# Fitting an antibody Fv to a bacterial mercury transporter

The target was a mercury transporter from an Oscillospiraceae bacterium, possibly a single domain of it.

Target sequence: MKKEIKIDGMHCEHCAASVEKALSSLEGVKKVKVKLQKGIAKLDGEVSDEAIRSAVAEAGFTVTGIE

Starting Fv: VH: EVKLVESGGDLVKPGGSLKLSCAASGFTFSSYAMSWVRQTPDKRLEWVATIDKDDDEKYYPDSVKGRFTISRDNAKNTLYLQMSSLKSEDTAMYYCARLDVRDPTAMDYWGQGTTVTVSS VL: DIELTQSPSSLTVTAGEKVTMSCKSSQSLLFSGDGKNYLTWYQQKPGQPPKLLIYWASTRYSGVPDRFTGSGSGRDFTLTISSVQAEDLAVYYCQNTLSRPRTFGAGTKLELK

In silico complex, binder last:
């Protein structure tokens, strides 16, 4: 399952790296790619929207949409 | 051994265009983010552009944004810098640099450089 | 933009001496997310491109001799060469690697007597 996650507050590539690490650590995630300039993360795997929101929040950022 | 060879530097007039190339060998080019950095005649270093591994995200300082375009062809192991609307302050030695995998903001290998001179 | 001020602009020393040079940043280079200081040091020998010496303020790149030590945090950073050798003749640059633009200091030129 592929998801596009809109994330607010990522202003640098170190911020993007923190989000990528947090999402990649979730159980069921196969692949994560963060697109800093677009403010999104692309995720492949079977993961709940609640787990995604929680992991991004713990990294210090806010999910504004999941598709 | 890691090898980066820049080419395409030339003398051009203000307002002109130039395309630089950087041929990469000795490593898996598609696995590395790449940058261009220039050294002006006063020996100051200026970051010019960065491109991620996938040709997806490109970054520029305000001094070149809108005039310079970084690109890559992973099948040809080649990095490019398209320069347009060149100004005298763009005169420099242009280096191609590979970004480290542990810290992808640090440039662990640099080429020998190619010289761009912008003069009337 | 983050400004980096390197001092002194040049040094002349005798081989075997200890050398210390400073890089001061206009803003903290500490990234709270991983606790690392994103300050990078390069060495540029005459007629050569720069070479990576130190990243994350204090981590030596592979193959860099132990005599090179990076230290400091936040806004104040130091590169120390414990016993200068003839091959250390170079200009040393620090770079902000926390944020864009990736600004460099003006360099410290090391000369040997």
């Amino acid at each position: 399952m592929k998801k596009e996650i809109k994330i607010d507050g990522m202003h640098c590539e170190h911020c993007a790296a923190s989000v990528e690490k947090a999402l990649s650590s979730l159980e069921g995630v196969k692949k994560v790619k963060v697109k800093l300039q677009k403010g999104i993360a692309k995720l492949d795997g079977e993961v709940s929207d609640e787990a995604i929101r929680s992991a991004v929040a713990e990294a210090g950022f806010t999910v504004t949409g999941i598709e | 051994e890691v090898k980066l060879v820049e080419s395409g530097g030339d003398l051009v007039k203000p307002g002109g265009s130039l395309k630089l190339s950087c041929a990469a060998s000795g490593f898996t080019f598609s696995s590395y983010a790449m940058s261009w950095v220039r050294q002006t005649p006063d020996k100051r270093l200026e970051w010019v552009a960065t491109i991620d591994k996938d040709d997806d995200e490109k970054y520029y300082p305000d001094s070149v944004k809108g005039r310079f375009t970084i690109s890559r062809d992973n099948a040809k192991n080649t990095l490019y810098l398209q320069m347009s609307s060149l100004k005298s302050e763009d005169t420099a030695m242009y280096y191609c640099a590979r970004l480290d995998v542990r810290d992808p903001t640090a440039m662990d290998y640099w080429g020998q450089g190619t010289t761009v001179t912008v003069s009337s | 933009d983050i400004e980096l001020t390197q001092s002194p602009s040049s040094l002349t020393v005798t081989a075997g001496e200890k050398v210390t040079m400073s890089c001061k940043s206009s803003q903290s280079l500490l990234f709270s997310g991983d606790g690392k200081n994103y300050l990078t040091w390069y060495q540029q020998k005459p007629g050569q491109p720069p070479k990576l010496l130190i990243y994350w303020a204090s981590t030596r790149y592979s193959g860099v001799p132990d005599r090179f030590t990076g230290s400091g945090s936040g806004r104040d950073f130091t590169l120390t060469i414990s016993s200068v050798q003839a091959e250390d003749l170079a200009v040393y640059y620090c770079q902000n690697t926390l944020s864009r633009p990736r600004t460099f200091g003006a360099g410290t030129k090391l000369e040997l007597k």

Numbering runs sequentially along each chain. Every structure and binding outcome described here was computed, not measured.

The site joined two stretches of the target: the mostly helical C12 to E20, and the lysine-rich K33 to K38, running from strand into helix. Initially, VL and CDR-H3 gathered around target E13 and H14, while the acidic CDR-H2 faced the lysines.

## 1. VL Y38F/R102Y

VL Y38 lay against target H14, and VL R102 formed a salt bridge with target E13. Predicted binding seemed stronger than for the starting design, and this variant became the baseline. VL F38 kept the histidine contact, suggesting the hydroxyl was dispensable, while VL Y102 hydrogen-bonded to E13. Neither swap could be credited alone.

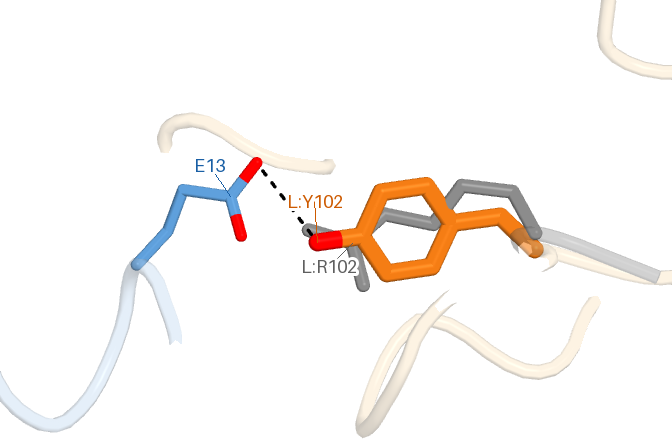
VL R102Y beside target E13, with the old side chain gray, the new one orange and the target blue. Each close-up shows one of several predicted models, with close polar atoms joined by dashes; the text goes by what most predictions agree on, which may be fewer bonds.

## 2. VL F31G/L98K

VL F31 covered target H14 and C15, while VL L98 grazed target C12 and H14. The modeled complex suggested looser binding than the baseline's. VL G31 made no lasting contact and VL K98 only brushed H14, so losing the aromatic cover was a likely cost.

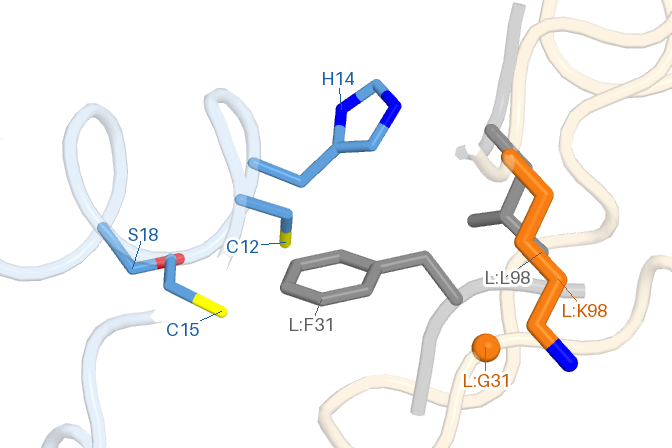
VL F31G/L98K with target C12, H14, C15 and S18.

## 3. VH D52R/Y59V and VL F31S/T97N

VH D52 grazed target K35, and VH Y59 rested on target L36 and Q37. VL F31 covered target H14 and C15, and the VL T97 backbone hydrogen-bonded to H14. Against the baseline, the swaps lowered predicted affinity. VH R52 reached target V34 and L36, and VL N97 kept the backbone bond, but the small replacements for both rings lost their packing, probably outweighing any gain.

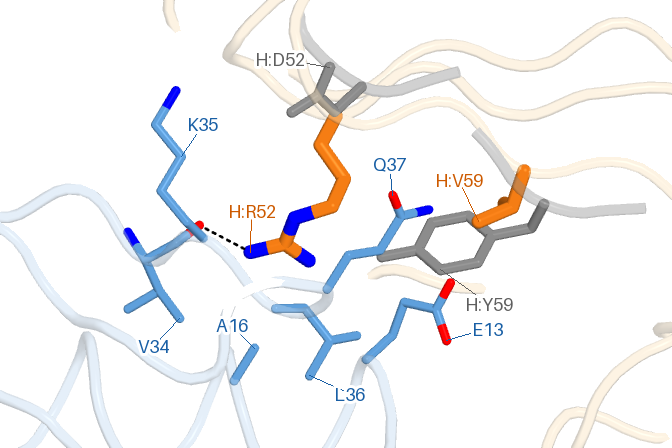
VH D52R/Y59V with target V34, K35, L36 and Q37.

## 4. VL F31R/F38W

Both VL phenylalanines touched target H14, with F31 also meeting target C15. Predicted binding seemed far weaker than the baseline's. No reliable pose emerged, so any harm from added charge or bulk beside H14 remained conjecture.

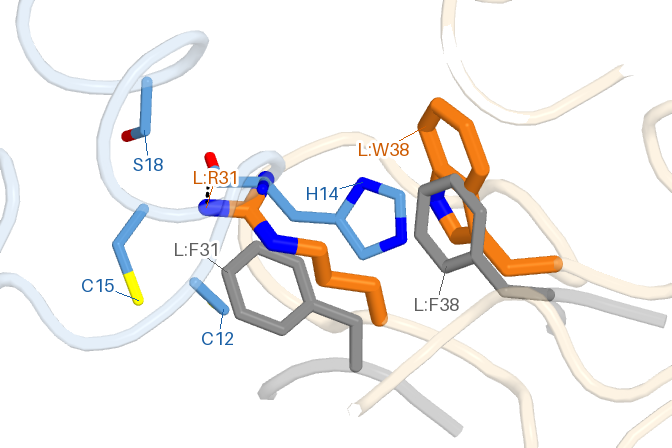
VL F31R/F38W with target C12, H14, C15 and S18.

## 5. VH D54E/E57Q and VL F31T/F38Q

VH D54 paired with target K33 and K35, VH E57 hydrogen-bonded to the target backbone from L36 to K38, and both VL rings met target H14. Modeling suggested much looser binding than the baseline's. The Fv could not be placed with confidence, perhaps because both halves of the interface were disturbed together.

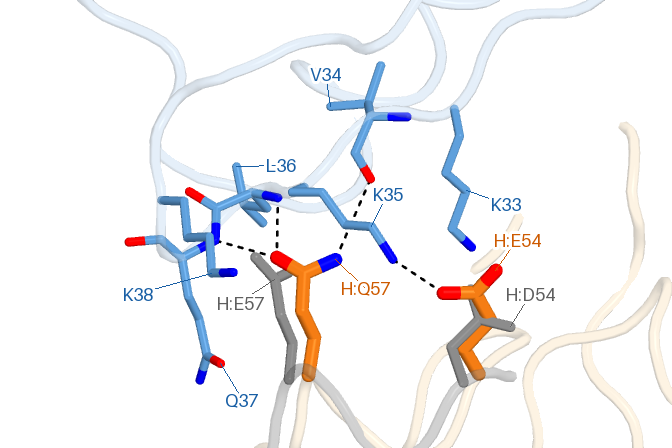
VH D54E/E57Q with target K33 through K38.

## 6. VL F31W

VL F31, in CDR-L1, sat against target H14 and C15. This lone swap raised predicted affinity and entered the baseline. VL W31 kept those contacts and extended to target C12, suggesting that the broader indole covered the cysteine and histidine patch more fully.

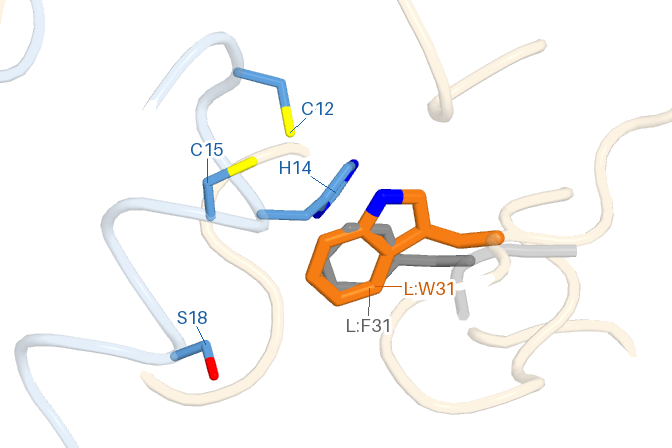
VL F31W with target C12, H14, C15 and S18.

## 7. VL Y102V

VL Y102, in CDR-L3, hydrogen-bonded to target E13. Computed binding strength seemed far below the baseline's. Valine made no stable target contact, and CDR-H3 contacts rearranged, with VH T105 leaving target H14. A short, nonpolar side chain presumably could neither reach the glutamate nor support the neighboring loop.

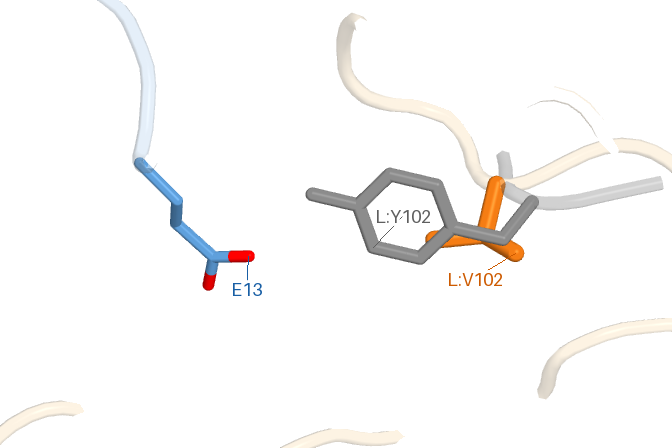
VL Y102V beside target E13.

## 8. VH K58L/D103H

VH K58 hydrogen-bonded through its backbone to target Q37, and VH D103 lightly touched target H14. Modeling suggested that the pair greatly loosened binding relative to the baseline. Without a trustworthy pose, contacts could not explain the loss.

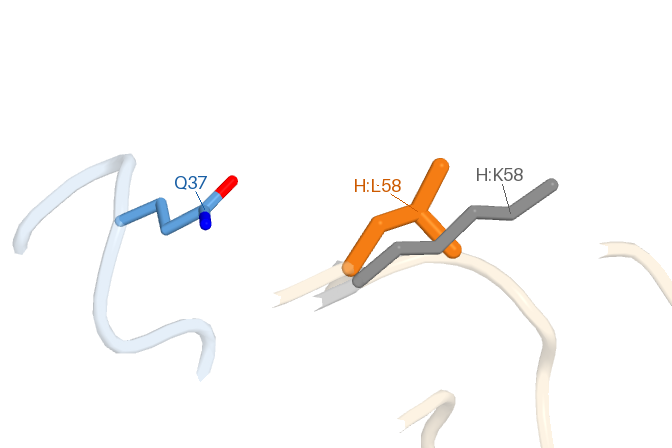
VH K58L beside target Q37.

## 9. VH A33F/K53E/R102S/P104K

VH A33 and R102 had no persistent target contact, VH K53 paired with target E20, and VH P104 rested on target A17. The swaps raised predicted affinity greatly, and all joined the baseline.

VH K104 now formed the salt bridge to E20, while VH E53 disengaged. VH F33 and S102 only skimmed target E13 and H14, respectively. CDR-H3 may have offered a better approach to E20, although no swap was tested alone.

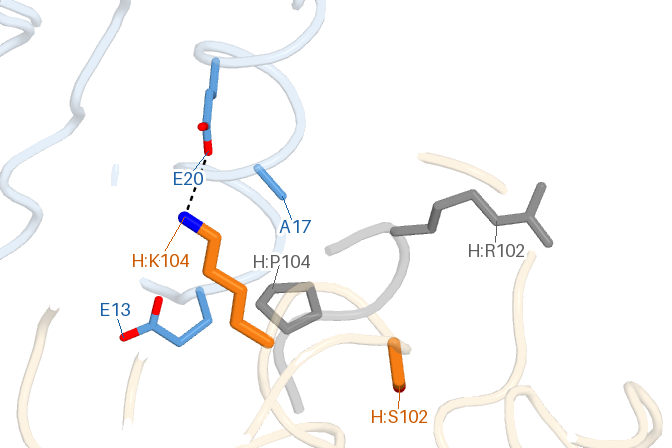
VH R102S/P104K with target E13, A17 and E20.

## 10. VH K58Y and VL F38L

The VH K58 backbone bonded to target Q37, and VL F38 lay against target H14. Predicted binding seemed weaker than for the new baseline. Both replacements kept those contacts, but VH T105 and VL T97 lost their hold on H14, and VL W31 left target C12. Leucine may have shaped the histidine's pocket less well than a flat ring.

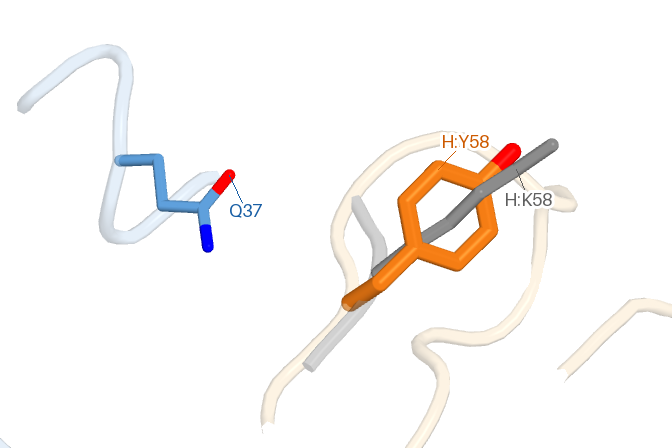
VH K58Y beside target Q37.

## 11. VH D52W/K58N

VH D52 now paired with target K35, while VH K58 retained its backbone bond to target Q37. The modeled complex suggested much looser binding than the baseline's. VH W52 met target E13, A16 and L36, but VH N58 scarcely reached Q37, and VH D56 and E57 lost their bonds to target K38. Added packing apparently could not replace the polar network.

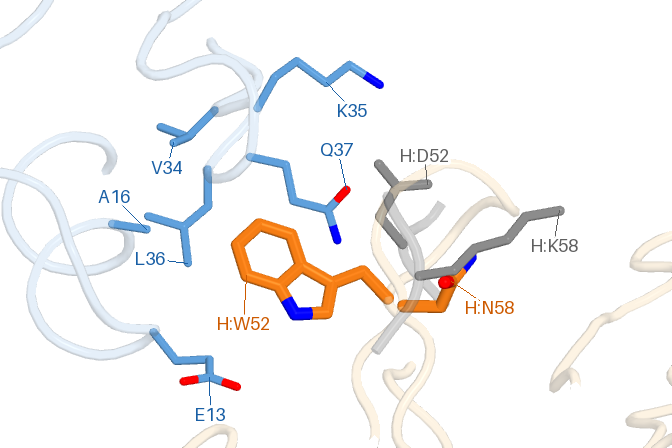
VH D52W/K58N with target E13, A16, K35, L36 and Q37.

## 12. VH D103T

In this baseline, VH D103 hydrogen-bonded to target H14 and nestled against it and target A17. The swap sharply lowered predicted affinity. Threonine held no lasting contact, and VH T105 also lost H14. The carboxylate probably secured the imidazole and helped position CDR-H3.

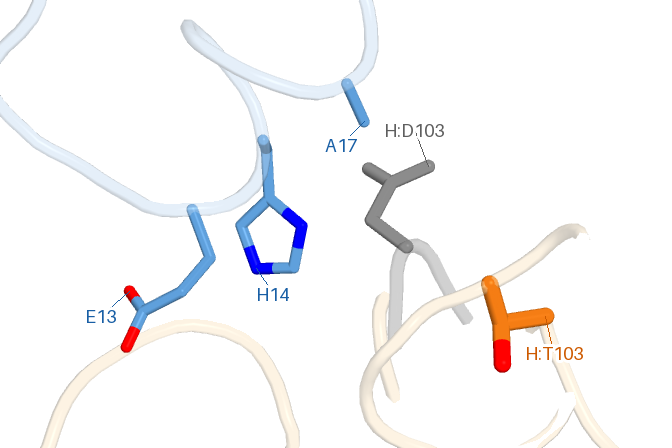
VH D103T with target E13, H14 and A17.

## 13. VH E57Q

VH E57 lay along target K35 to Q37 and hydrogen-bonded to the backbone of target L36, Q37 and K38. Predicted binding seemed weaker than the baseline's. Glutamine lost the K38 bond and the L36 packing. Although similar in size, a neutral amide likely suited this run of backbone NH groups less well than a carboxylate.

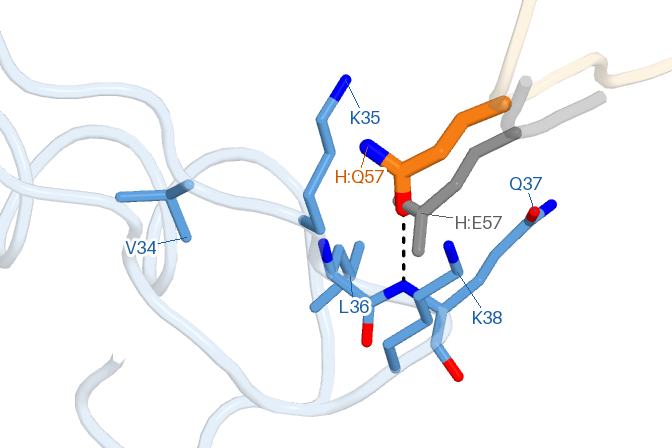
VH E57Q with target V34 through K38.

## 14. VH Y59Q/T105Q

VH Y59 leaned on target Q37, and VH T105 on target E13 and H14. The model suggested far looser binding than the baseline's. VH Q59 made only glancing contacts. VH Q105 gained hydrogen bonds to E13 and the H14 backbone, but the pose shifted and CDR-H2 lost salt bridges to target K35 and K38. Local gains seemingly came at the expense of overall fit.

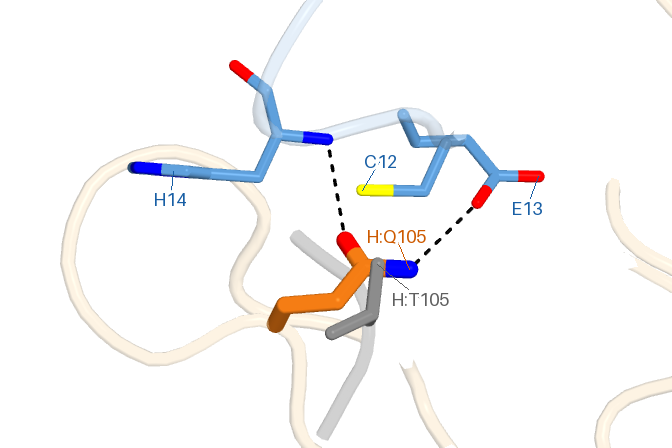
VH T105Q with target C12, E13 and H14, the old binder overlaid on the new pose.

## 15. VH F33I/K104R and VL F38S/Y102L

VH F33 and VL Y102 grazed target E13, VH K104 paired with target E20, and VL F38 met target H14. Against the baseline, predicted affinity fell steeply. VH R104 bridged E13 and E20, but VH I33 and VL L102 lost contact, and VL S38 only brushed H14. VH T105 and VL L98 also released H14, pointing to an eroded pocket.

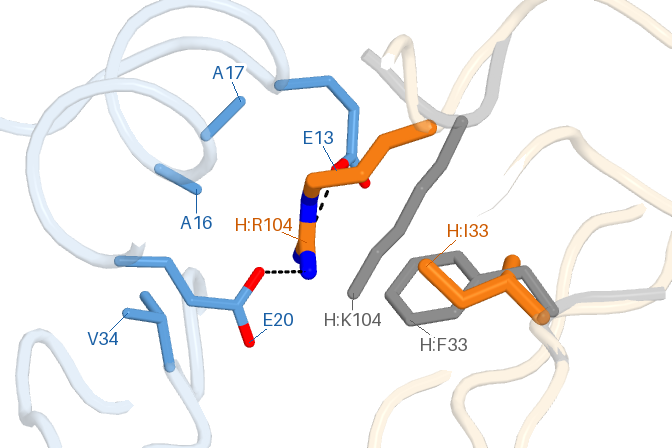
VH F33I/K104R with target E13, A17 and E20.

## 16. VH Y59T/S102K and VL F38W/Y102N

VH Y59 rested on target Q37 and VL F38 on target H14, while VH S102 skimmed H14 and VL Y102 skimmed target E13. Predicted binding seemed far weaker than the baseline's. VL W38 still met H14, but VH T59 hardly reached Q37, neither residue 102 held contact, and VH T105 left H14. Losing the tyrosines plausibly contributed.

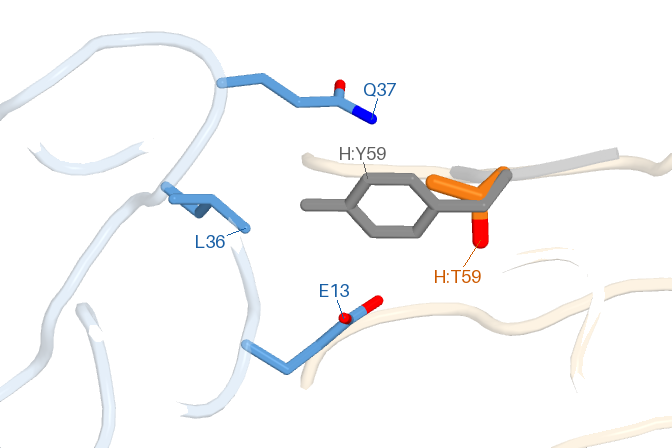
VH Y59T with target E13, L36 and Q37.

## What the predictions favored

Variant 9 was the best design, with predicted binding far stronger than at the start. It carried VH A33F/K53E/R102S/P104K and VL F31W/Y38F/R102Y.

Final Fv: VH: EVKLVESGGDLVKPGGSLKLSCAASGFTFSSYFMSWVRQTPDKRLEWVATIDEDDDEKYYPDSVKGRFTISRDNAKNTLYLQMSSLKSEDTAMYYCARLDVSDKTAMDYWGQGTTVTVSS VL: DIELTQSPSSLTVTAGEKVTMSCKSSQSLLWSGDGKNFLTWYQQKPGQPPKLLIYWASTRYSGVPDRFTGSGSGRDFTLTISSVQAEDLAVYYCQNTLSRPYTFGAGTKLELK

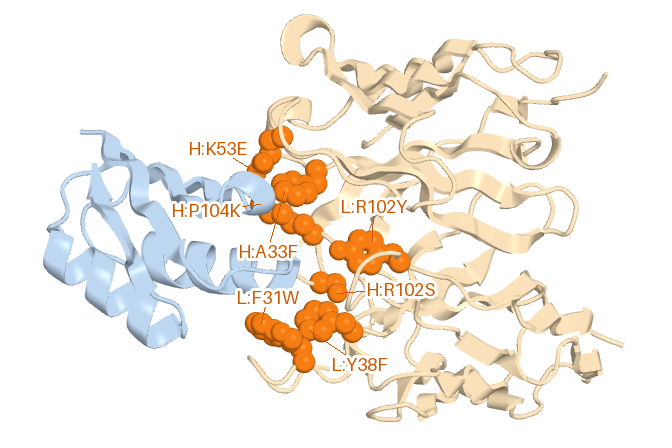
The final complex, with the target pale blue, the binder pale orange and side chains changed from the start as orange spheres.

The predictions favored enclosing target H14 with tryptophan at VL 31, phenylalanine at VL 38, aspartate at VH 103, threonine at VH 105 and the backbone of VL 97 and 98. Nearby, they favored VL R100 and Y102 toward target E13, and VH K104 opposite target E20. The lysine-rich stretch was best matched by aspartates at VH 52, 54 and 56, glutamate at VH 57 against the target backbone, and tyrosine at VH 59 on target Q37.

Single swaps supported the choices at VL 31, VL 102, VH 57 and VH 103; the rest were inferred from grouped swaps or modeled contacts. The predictions disfavored replacing interface aromatics with smaller side chains, removing the carboxylates that engaged the target, and adding bulk that gained local contacts while disrupting the H14 pocket or the CDR-H2 salt bridges.